The target is the CENP-V/GFA domain-containing protein from Agaricus bisporus.

Target sequence: MTEGKTRDTTTVRRGSCLCQAVKYEVRGDPLTFRVCHCVNCRKATGSAFMSNGFFLKTQVHVVEGGDKMKAYRDNDTESEIPVDRRFCTNCGSNVFMNSAEPEAEKKFIIICLGTLDEKVSWQPKTQLFPHEQRHWVAGINTLVTPKSKL

Starting minibinder sequence: GLKELKEEFKKLQKELLEKAEPEDKEKVKEMIAKFDSKEEFTENDIIYLFKFADEVPLDNNQKLFFRIQRTATKIVSAQEKLNQ

Predicted complex (target, then binder):
Amino acid sequence: MTEGKTRDTTTVRRGSCLCQAVKYEVRGDPLTFRVCHCVNCRKATGSAFMSNGFFLKTQVHVVEGGDKMKAYRDNDTESEIPVDRRFCTNCGSNVFMNSAEPEAEKKFIIICLGTLDEKVSWQPKTQLFPHEQRHWVAGINTLVTPKSKL
Amino acid sequence: GLKELKEEFKKLQKELLEKAEPEDKEKVKEMIAKFDSKEEFTENDIIYLFKFADEVPLDNNQKLFFRIQRTATKIVSAQEKLNQ
């Protein structure tokens, strides 16, 4: 499946924060898709893990509300690479993450994939810091699903 | 500077080769050979390193590989600055 699949470089997909003040477009597929289980990613998203789409900076365009975002400088990451966690100041959505190092930040950017508005077929390739994984995450697919179609 | 970044990149690649599991060493050697004697790093080299990390189990070496990727990105940025 993945070995024979050509990476899409042209399709434009849209994303936004919860309140819609921040809107972006991303062209093409990510370089990779990774799940991060580290404590800081869980706290930043309020979730069991962060879904990281890695893109070249040139693939991502903020079309609205760039001035409505702020960065939290996270200097205490498990990767030992300081990052800026970019969030909407109105609704708190974490939208982007990038290296805090000046030279590196100019080349790629991470989209918090929960902010994509469109369905994608992308699958995560790897997971980061799996030792920090919440134990219950592995069993999500075996949980009882309500029979009503809510 | 650019010279120091290239020296650091080579140092980190050698460290990865030393720490890699026996079954992964051939792929690490292929990466090193790809970058050996390269005069310029390109955007395709950054893409290659992402693919390498997706295909090779890095396990305990993930942090080291992040540094390799970061250094390659810095090299590309530094080269663009010199070409302006």

All structures and effects here are computed rather than measured, with each effect drawn from a comparison of predicted interfaces.

The first step makes Phe50Arg and Asp54Ala in binder helix 3 and Gln69Phe in helix 4, giving a much poorer predicted binder. In the parent sequence, Phe50 lies against target Leu31, Thr32 and Phe54, while Asp54 hydrogen-bonds to target Thr32 and pairs with Arg34. The variant cannot be placed reliably, plausibly because it puts a charge on a nonpolar patch and removes a salt bridge. The starting design stays.

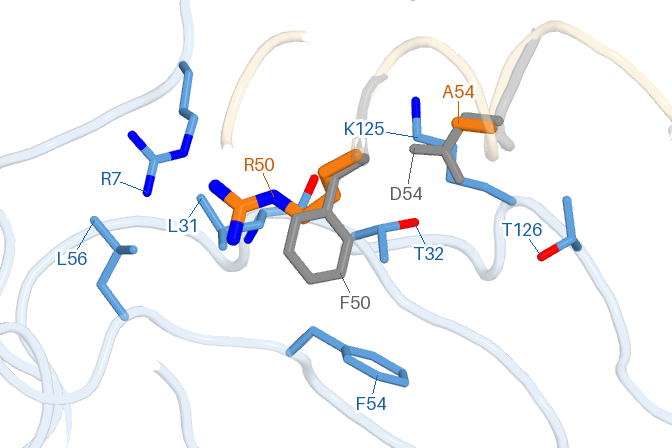
Phe50Arg and Asp54Ala are overlaid on the parent's pose near target Leu31, Thr32 and Phe54, with old side chains gray, new ones orange and target residues blue. The close-ups each come from a single predicted structure, whose polar contacts are dashed; the text follows the consensus of the predictions, so the two can differ.

Gln62Asn, in helix 4, yields a comparable predicted binder and is not kept. Either amide only grazes target Leu128, so shortening it appears to cost little.

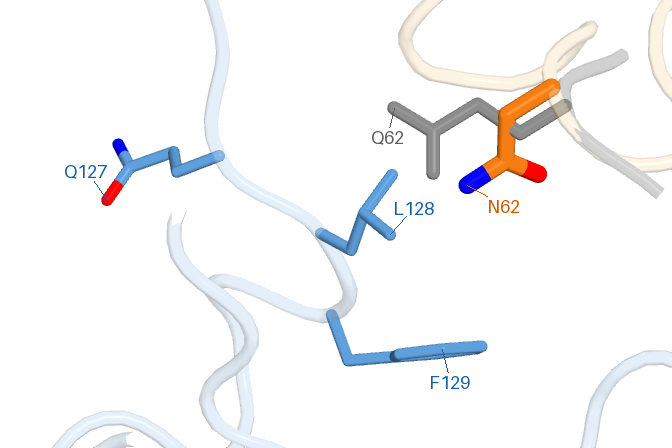
Gln62Asn is shown with target Gln127, Leu128 and Phe129.

With Lys63Trp, Thr73Glu and Lys74His in helix 4, predicted binding is about the same. Position 63 exchanges a salt bridge to target Glu80 for contact with Ser79. Binder Glu73 hydrogen-bonds to the backbone of target Lys107, and His74 to target Glu101. These gains may offset the lost charge pair, and the parent sequence stands.

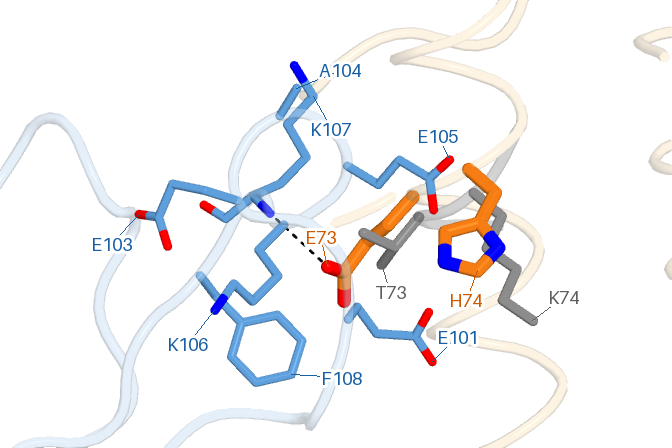
Thr73Glu and Lys74His appear beside target Glu101, Lys107 and Phe108.

Glu43Arg, Ile47Phe and Asp54Ser, along helix 3, make a far poorer predicted binder and are dropped. In the parent sequence, Glu43 touches target Leu56 and Ile47 touches target Leu31, but the variant has no dependable placement to compare. Serine cannot keep the salt bridge to target Arg34, which is one possible cause.

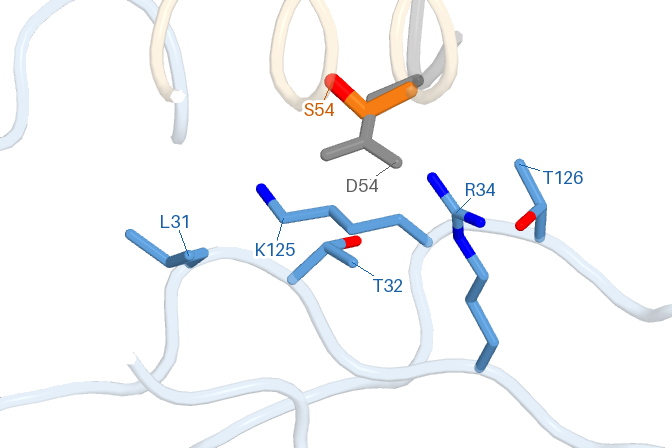
Asp54Ser is overlaid on the parent's pose near target Thr32, Arg34 and Lys125.

Glu43Leu, alone in helix 3, produces a much better predicted binder. Leucine keeps the contact with target Leu56 and adds Phe108, a nonpolar pair that probably suits it better than a carboxylate. Elsewhere, binder Gln62 gains a hydrogen bond to the backbone of target Gln127 and settles against Leu128, while binder Thr73 leaves target Lys107. This becomes the parent sequence.

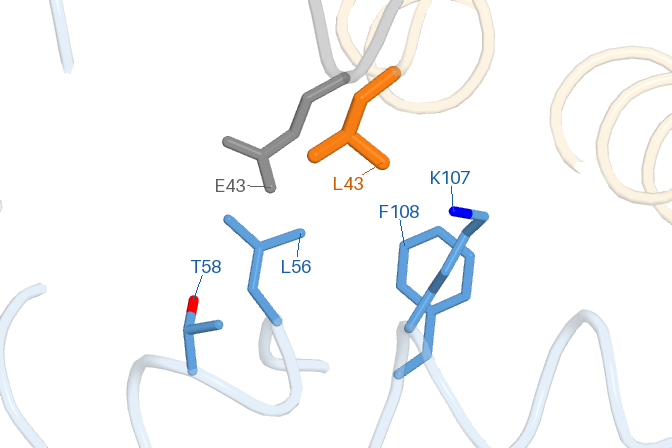
Glu43Leu is shown with target Leu56 and Phe108.

The next step combines Phe66Ile, Arg70Phe and Glu80Asp in helix 4, and the result is a poorer predicted binder. Ile66 loses the ring's contacts with target Ser79 and Leu128. Phe70 rests on target Ile81, Glu101 and Ala104 but cannot form arginine's salt bridge to Glu101. Asp80 still pairs with target Lys107, so the other two mutations seem likelier causes. None is retained.

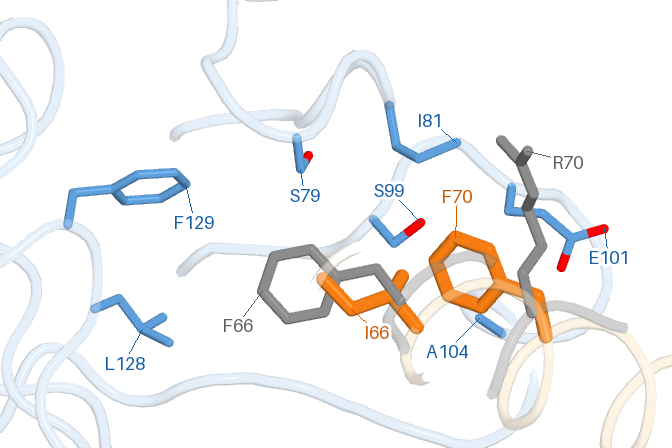
Arg70Phe and Phe66Ile appear among target Ser79, Ile81, Glu101 and Leu128.

Phe50Trp in helix 3, with Gln62Val and Arg70Lys in helix 4, gives a poorer predicted binder and is set aside. Trp50 keeps target Phe54 and Phe108 but loses Leu31. Valine cannot make glutamine's hydrogen bonds to the backbone of target Gln127 and Phe129, and Lys70 touches target Glu101 without the salt bridge. Any of these losses could contribute.

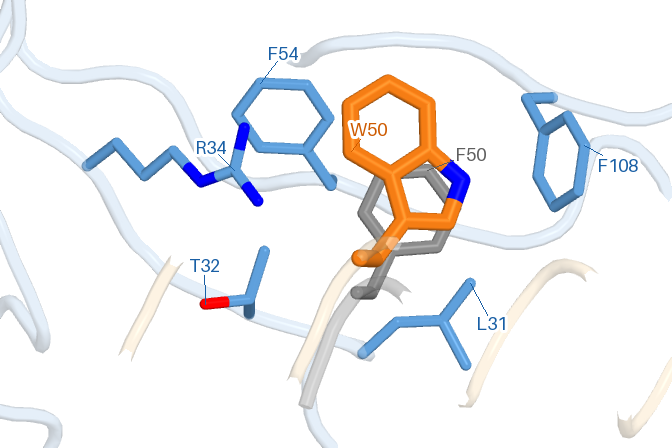
Phe50Trp is shown with target Leu31, Phe54 and Phe108.

When Ile47Thr and Phe50Glu in helix 3 join Glu80Ile in helix 4, the design is a much poorer predicted binder and is discarded. No reliable complex emerges. The chemistry looks mismatched at both sites: nonpolar groups facing target Leu31 turn polar, while the acid paired with target Lys107 turns nonpolar.

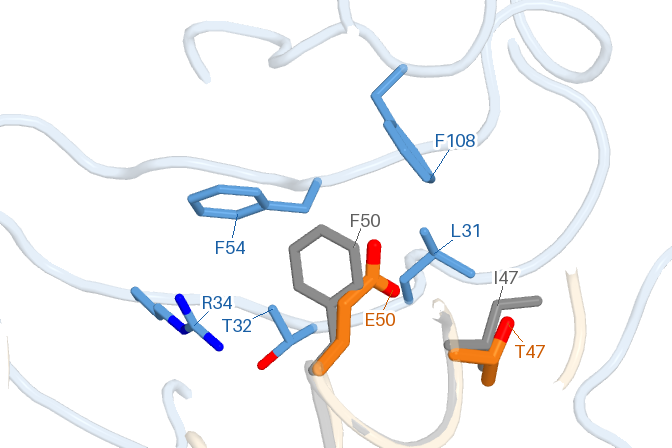
Phe50Glu and Ile47Thr are overlaid on the parent's pose near target Leu31, Phe54 and Phe108.

Ser77Gly, in helix 4, is neither a better nor a poorer predicted binder to any clear degree. Serine rests on target Glu103, which glycine only brushes. The salt bridges of binder Lys63 and Arg70 also disappear, so the contacts do not explain the even result. Ser77 stays.

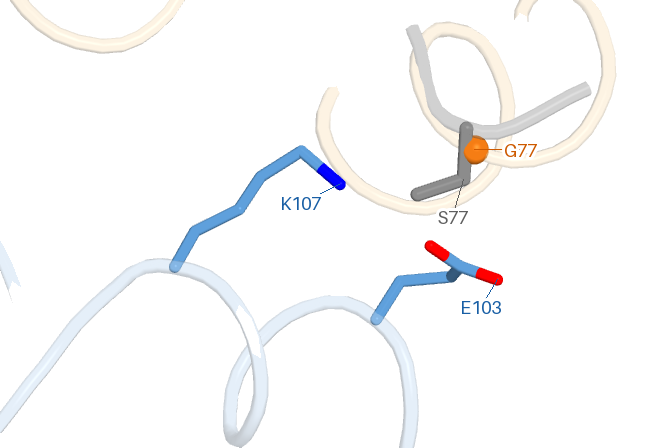
Ser77Gly appears beside target Glu103 and Lys107.

Phe65Met, also in helix 4, makes a better predicted binder and is carried forward. Neither side chain has a lasting contact with the target, leaving the gain unexplained.

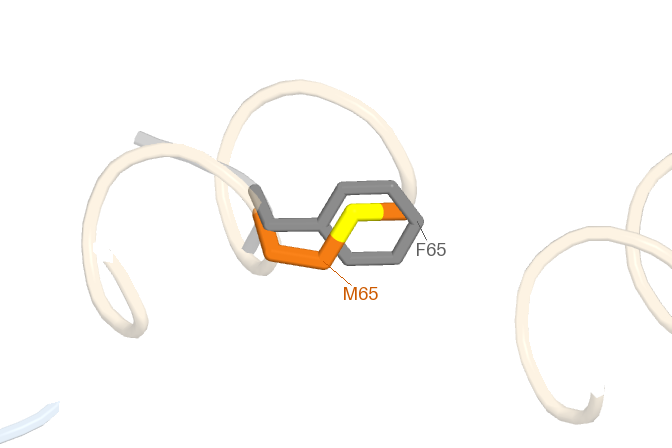
Phe65Met is shown with no target residue near enough to draw.

Leu43Met and Asp54Glu in helix 3, together with Gln62Arg in helix 4, yield a far poorer predicted binder. Met43 trades target Leu56 for Lys107. Glu54 still hydrogen-bonds to target Thr32 but loses the salt bridge to Arg34, suggesting that length matters as well as charge. Arg62 pairs with target Glu78 in place of glutamine's backbone hydrogen bonds. These effects cannot be separated, and the parent sequence is unchanged.

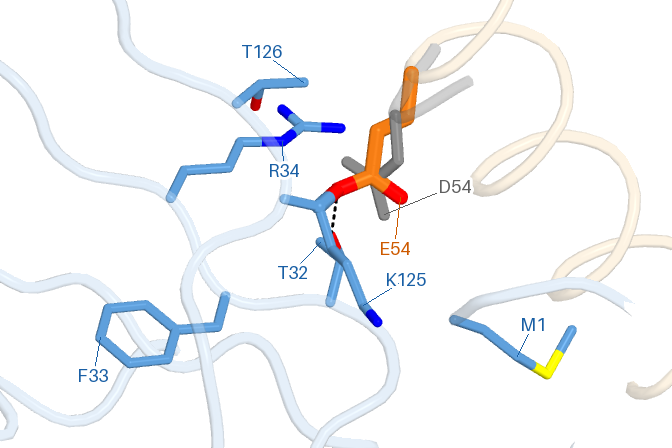
Asp54Glu is shown with target Thr32, Arg34, Lys125 and Thr126.

The following step brings Tyr48Phe to helix 3 and Arg67Lys and Thr73Arg to helix 4, for a much poorer predicted binder that is not kept. Position 48 has no regular target contact either way. Lys67 loses arginine's salt bridge to target Glu80. Arg73 gains one to target Glu101, but its bulk may disturb the fit, since binder Phe50 leaves target Phe54 and binder Phe66 leaves target Ile81.

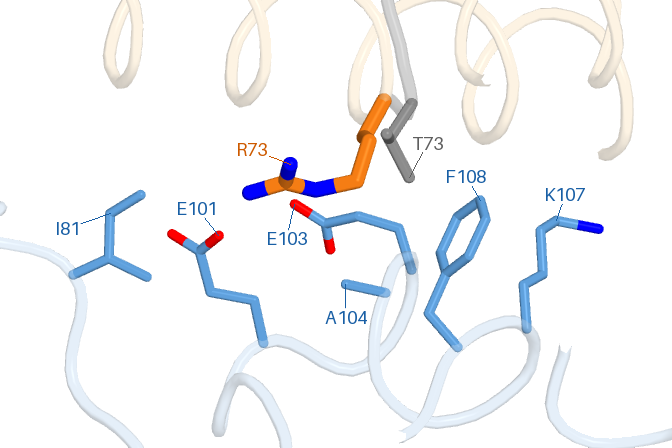
Thr73Arg appears among target Glu101, Ala104 and Phe108.

Asp24Lys in helix 2, with Ile46Leu and Lys51Glu in helix 3, gives a better predicted binder, and all three enter the parent sequence. Leu46 lies against target Phe108 as isoleucine does, and neither charge reversal makes a persistent target contact. Binder Val76 gains target Lys107, while Phe66 loses target Ile81. Subtle repacking or longer-range electrostatics may help, but no single mutation can be credited.

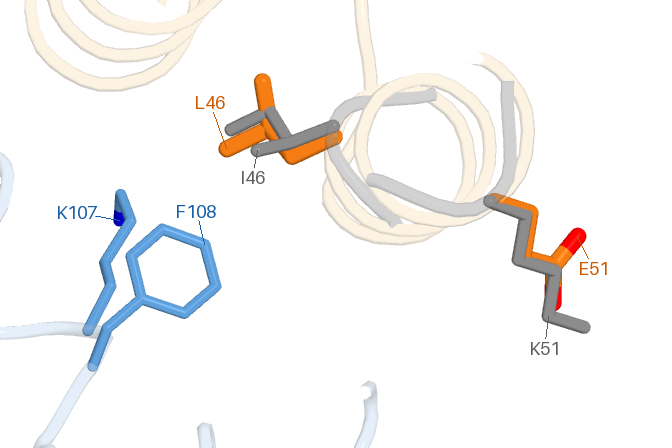
Ile46Leu and Lys51Glu are shown with target Lys107 and Phe108.

With Phe50Trp in helix 3 and Arg67Trp and Ser77Ala in helix 4, the variant is a far poorer predicted binder and is dropped. Its placement is uncertain. The larger ring at 50 may fit badly by target Leu31 and Phe54, Trp67 cannot form a salt bridge to target Glu80, and Ala77 removes a hydroxyl near target Glu103.

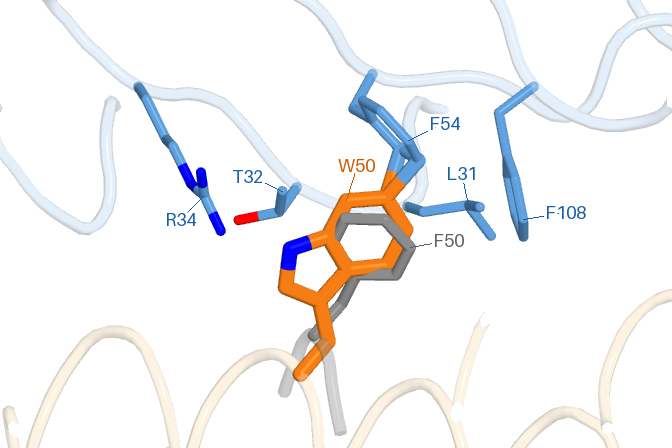
Phe50Trp appears beside target Leu31, Arg34, Phe54 and Phe108.

Glu39Pro in a binder loop, plus Arg67Gln and Gln69His in helix 4, produces a better predicted binder. Gln67 replaces the salt bridge to target Glu80 with a hydrogen bond to the backbone of Ser79, and binder Lys63 now lies against both. His69 reaches target Phe108, where glutamine has no stable contact. Pro39 does not engage the target but might stiffen its loop. All three are kept, with their separate shares unknown.

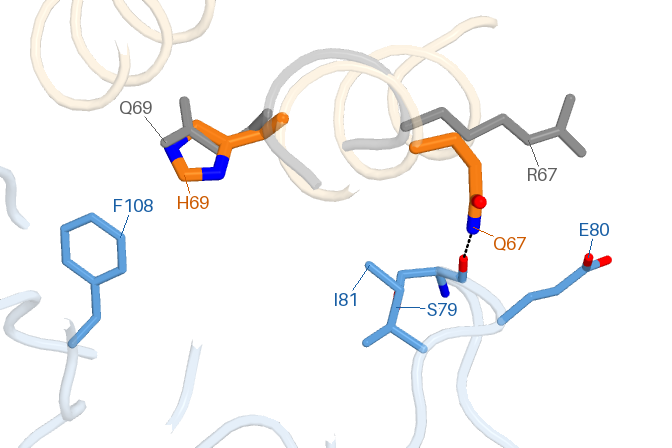
Arg67Gln and Gln69His are shown with target Ser79, Glu80 and Phe108.

Glu80Ile, on its own in binder helix 4, makes a much poorer predicted binder. The salt bridge to target Lys107 vanishes, as do the contacts of binder Val76 with that lysine and of Thr73 with target Glu103. The charge pair probably anchors this end of the helix, and the glutamate stays.

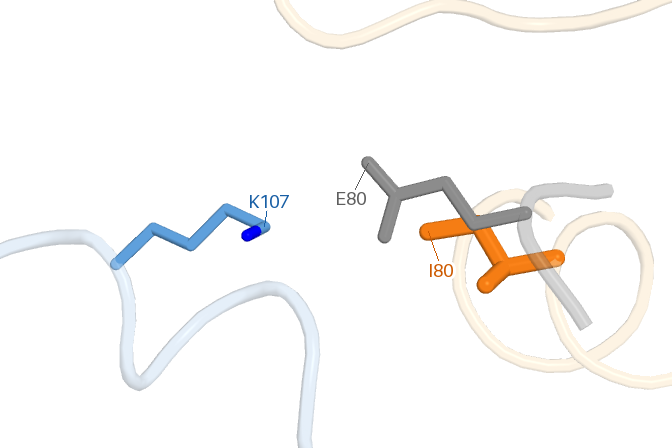
Binder Glu80Ile appears beside target Lys107.

After Arg70His in helix 4, the design is a far poorer predicted binder. Histidine still touches target Ile81 and Glu101, and adds Ala104 and a hydrogen bond to Ser99. Being shorter and mostly neutral, it lacks the salt bridge to Glu101, which the new contacts apparently cannot replace. Arg70 is retained.

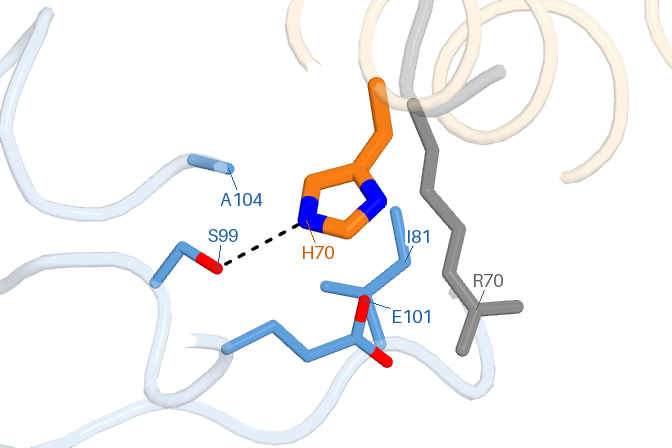
Arg70His is shown with target Ile81, Ser99, Glu101 and Ala104.

The best design overall carries Asp24Lys, Glu39Pro, Glu43Leu, Ile46Leu, Lys51Glu, Phe65Met, Arg67Gln and Gln69His. It is a much better predicted binder than the start, with a confidently modelled interface.

Final sequence: GLKELKEEFKKLQKELLEKAEPEKKEKVKEMIAKFDSKPEFTLNDLIYLFEFADEVPLDNNQKLMFQIHRTATKIVSAQEKLNQ

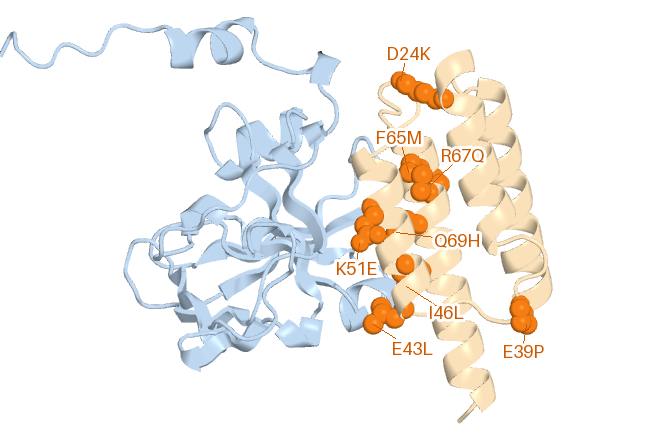
The whole final complex shows the target in pale blue and the binder in pale orange, with side chains that differ from the start as orange spheres.

Against this target, the predictions favor a nonpolar face on helix 3, where Leu43, Leu46, Ile47 and Phe50 cover target Leu31, Phe54, Leu56 and Phe108. Leucine at 43 is the clearest single gain. Around that patch they favor matched charges: binder Arg70 with target Glu101 and binder Glu80 with target Lys107, each supported by a single mutation, and binder Asp54 with target Arg34, tested only in combinations. The favored design also offers Gln62 and Gln67 to the target backbone, Phe66 to target Leu128 and Phe129, and His69 to target Phe108.

The predictions disfavor histidine at binder position 70 and isoleucine at 80. Less certainly, since the evidence comes from combined mutations, they disfavor charged or larger residues at 50 and replacements of Asp54 or Arg70, even ones that keep the charge.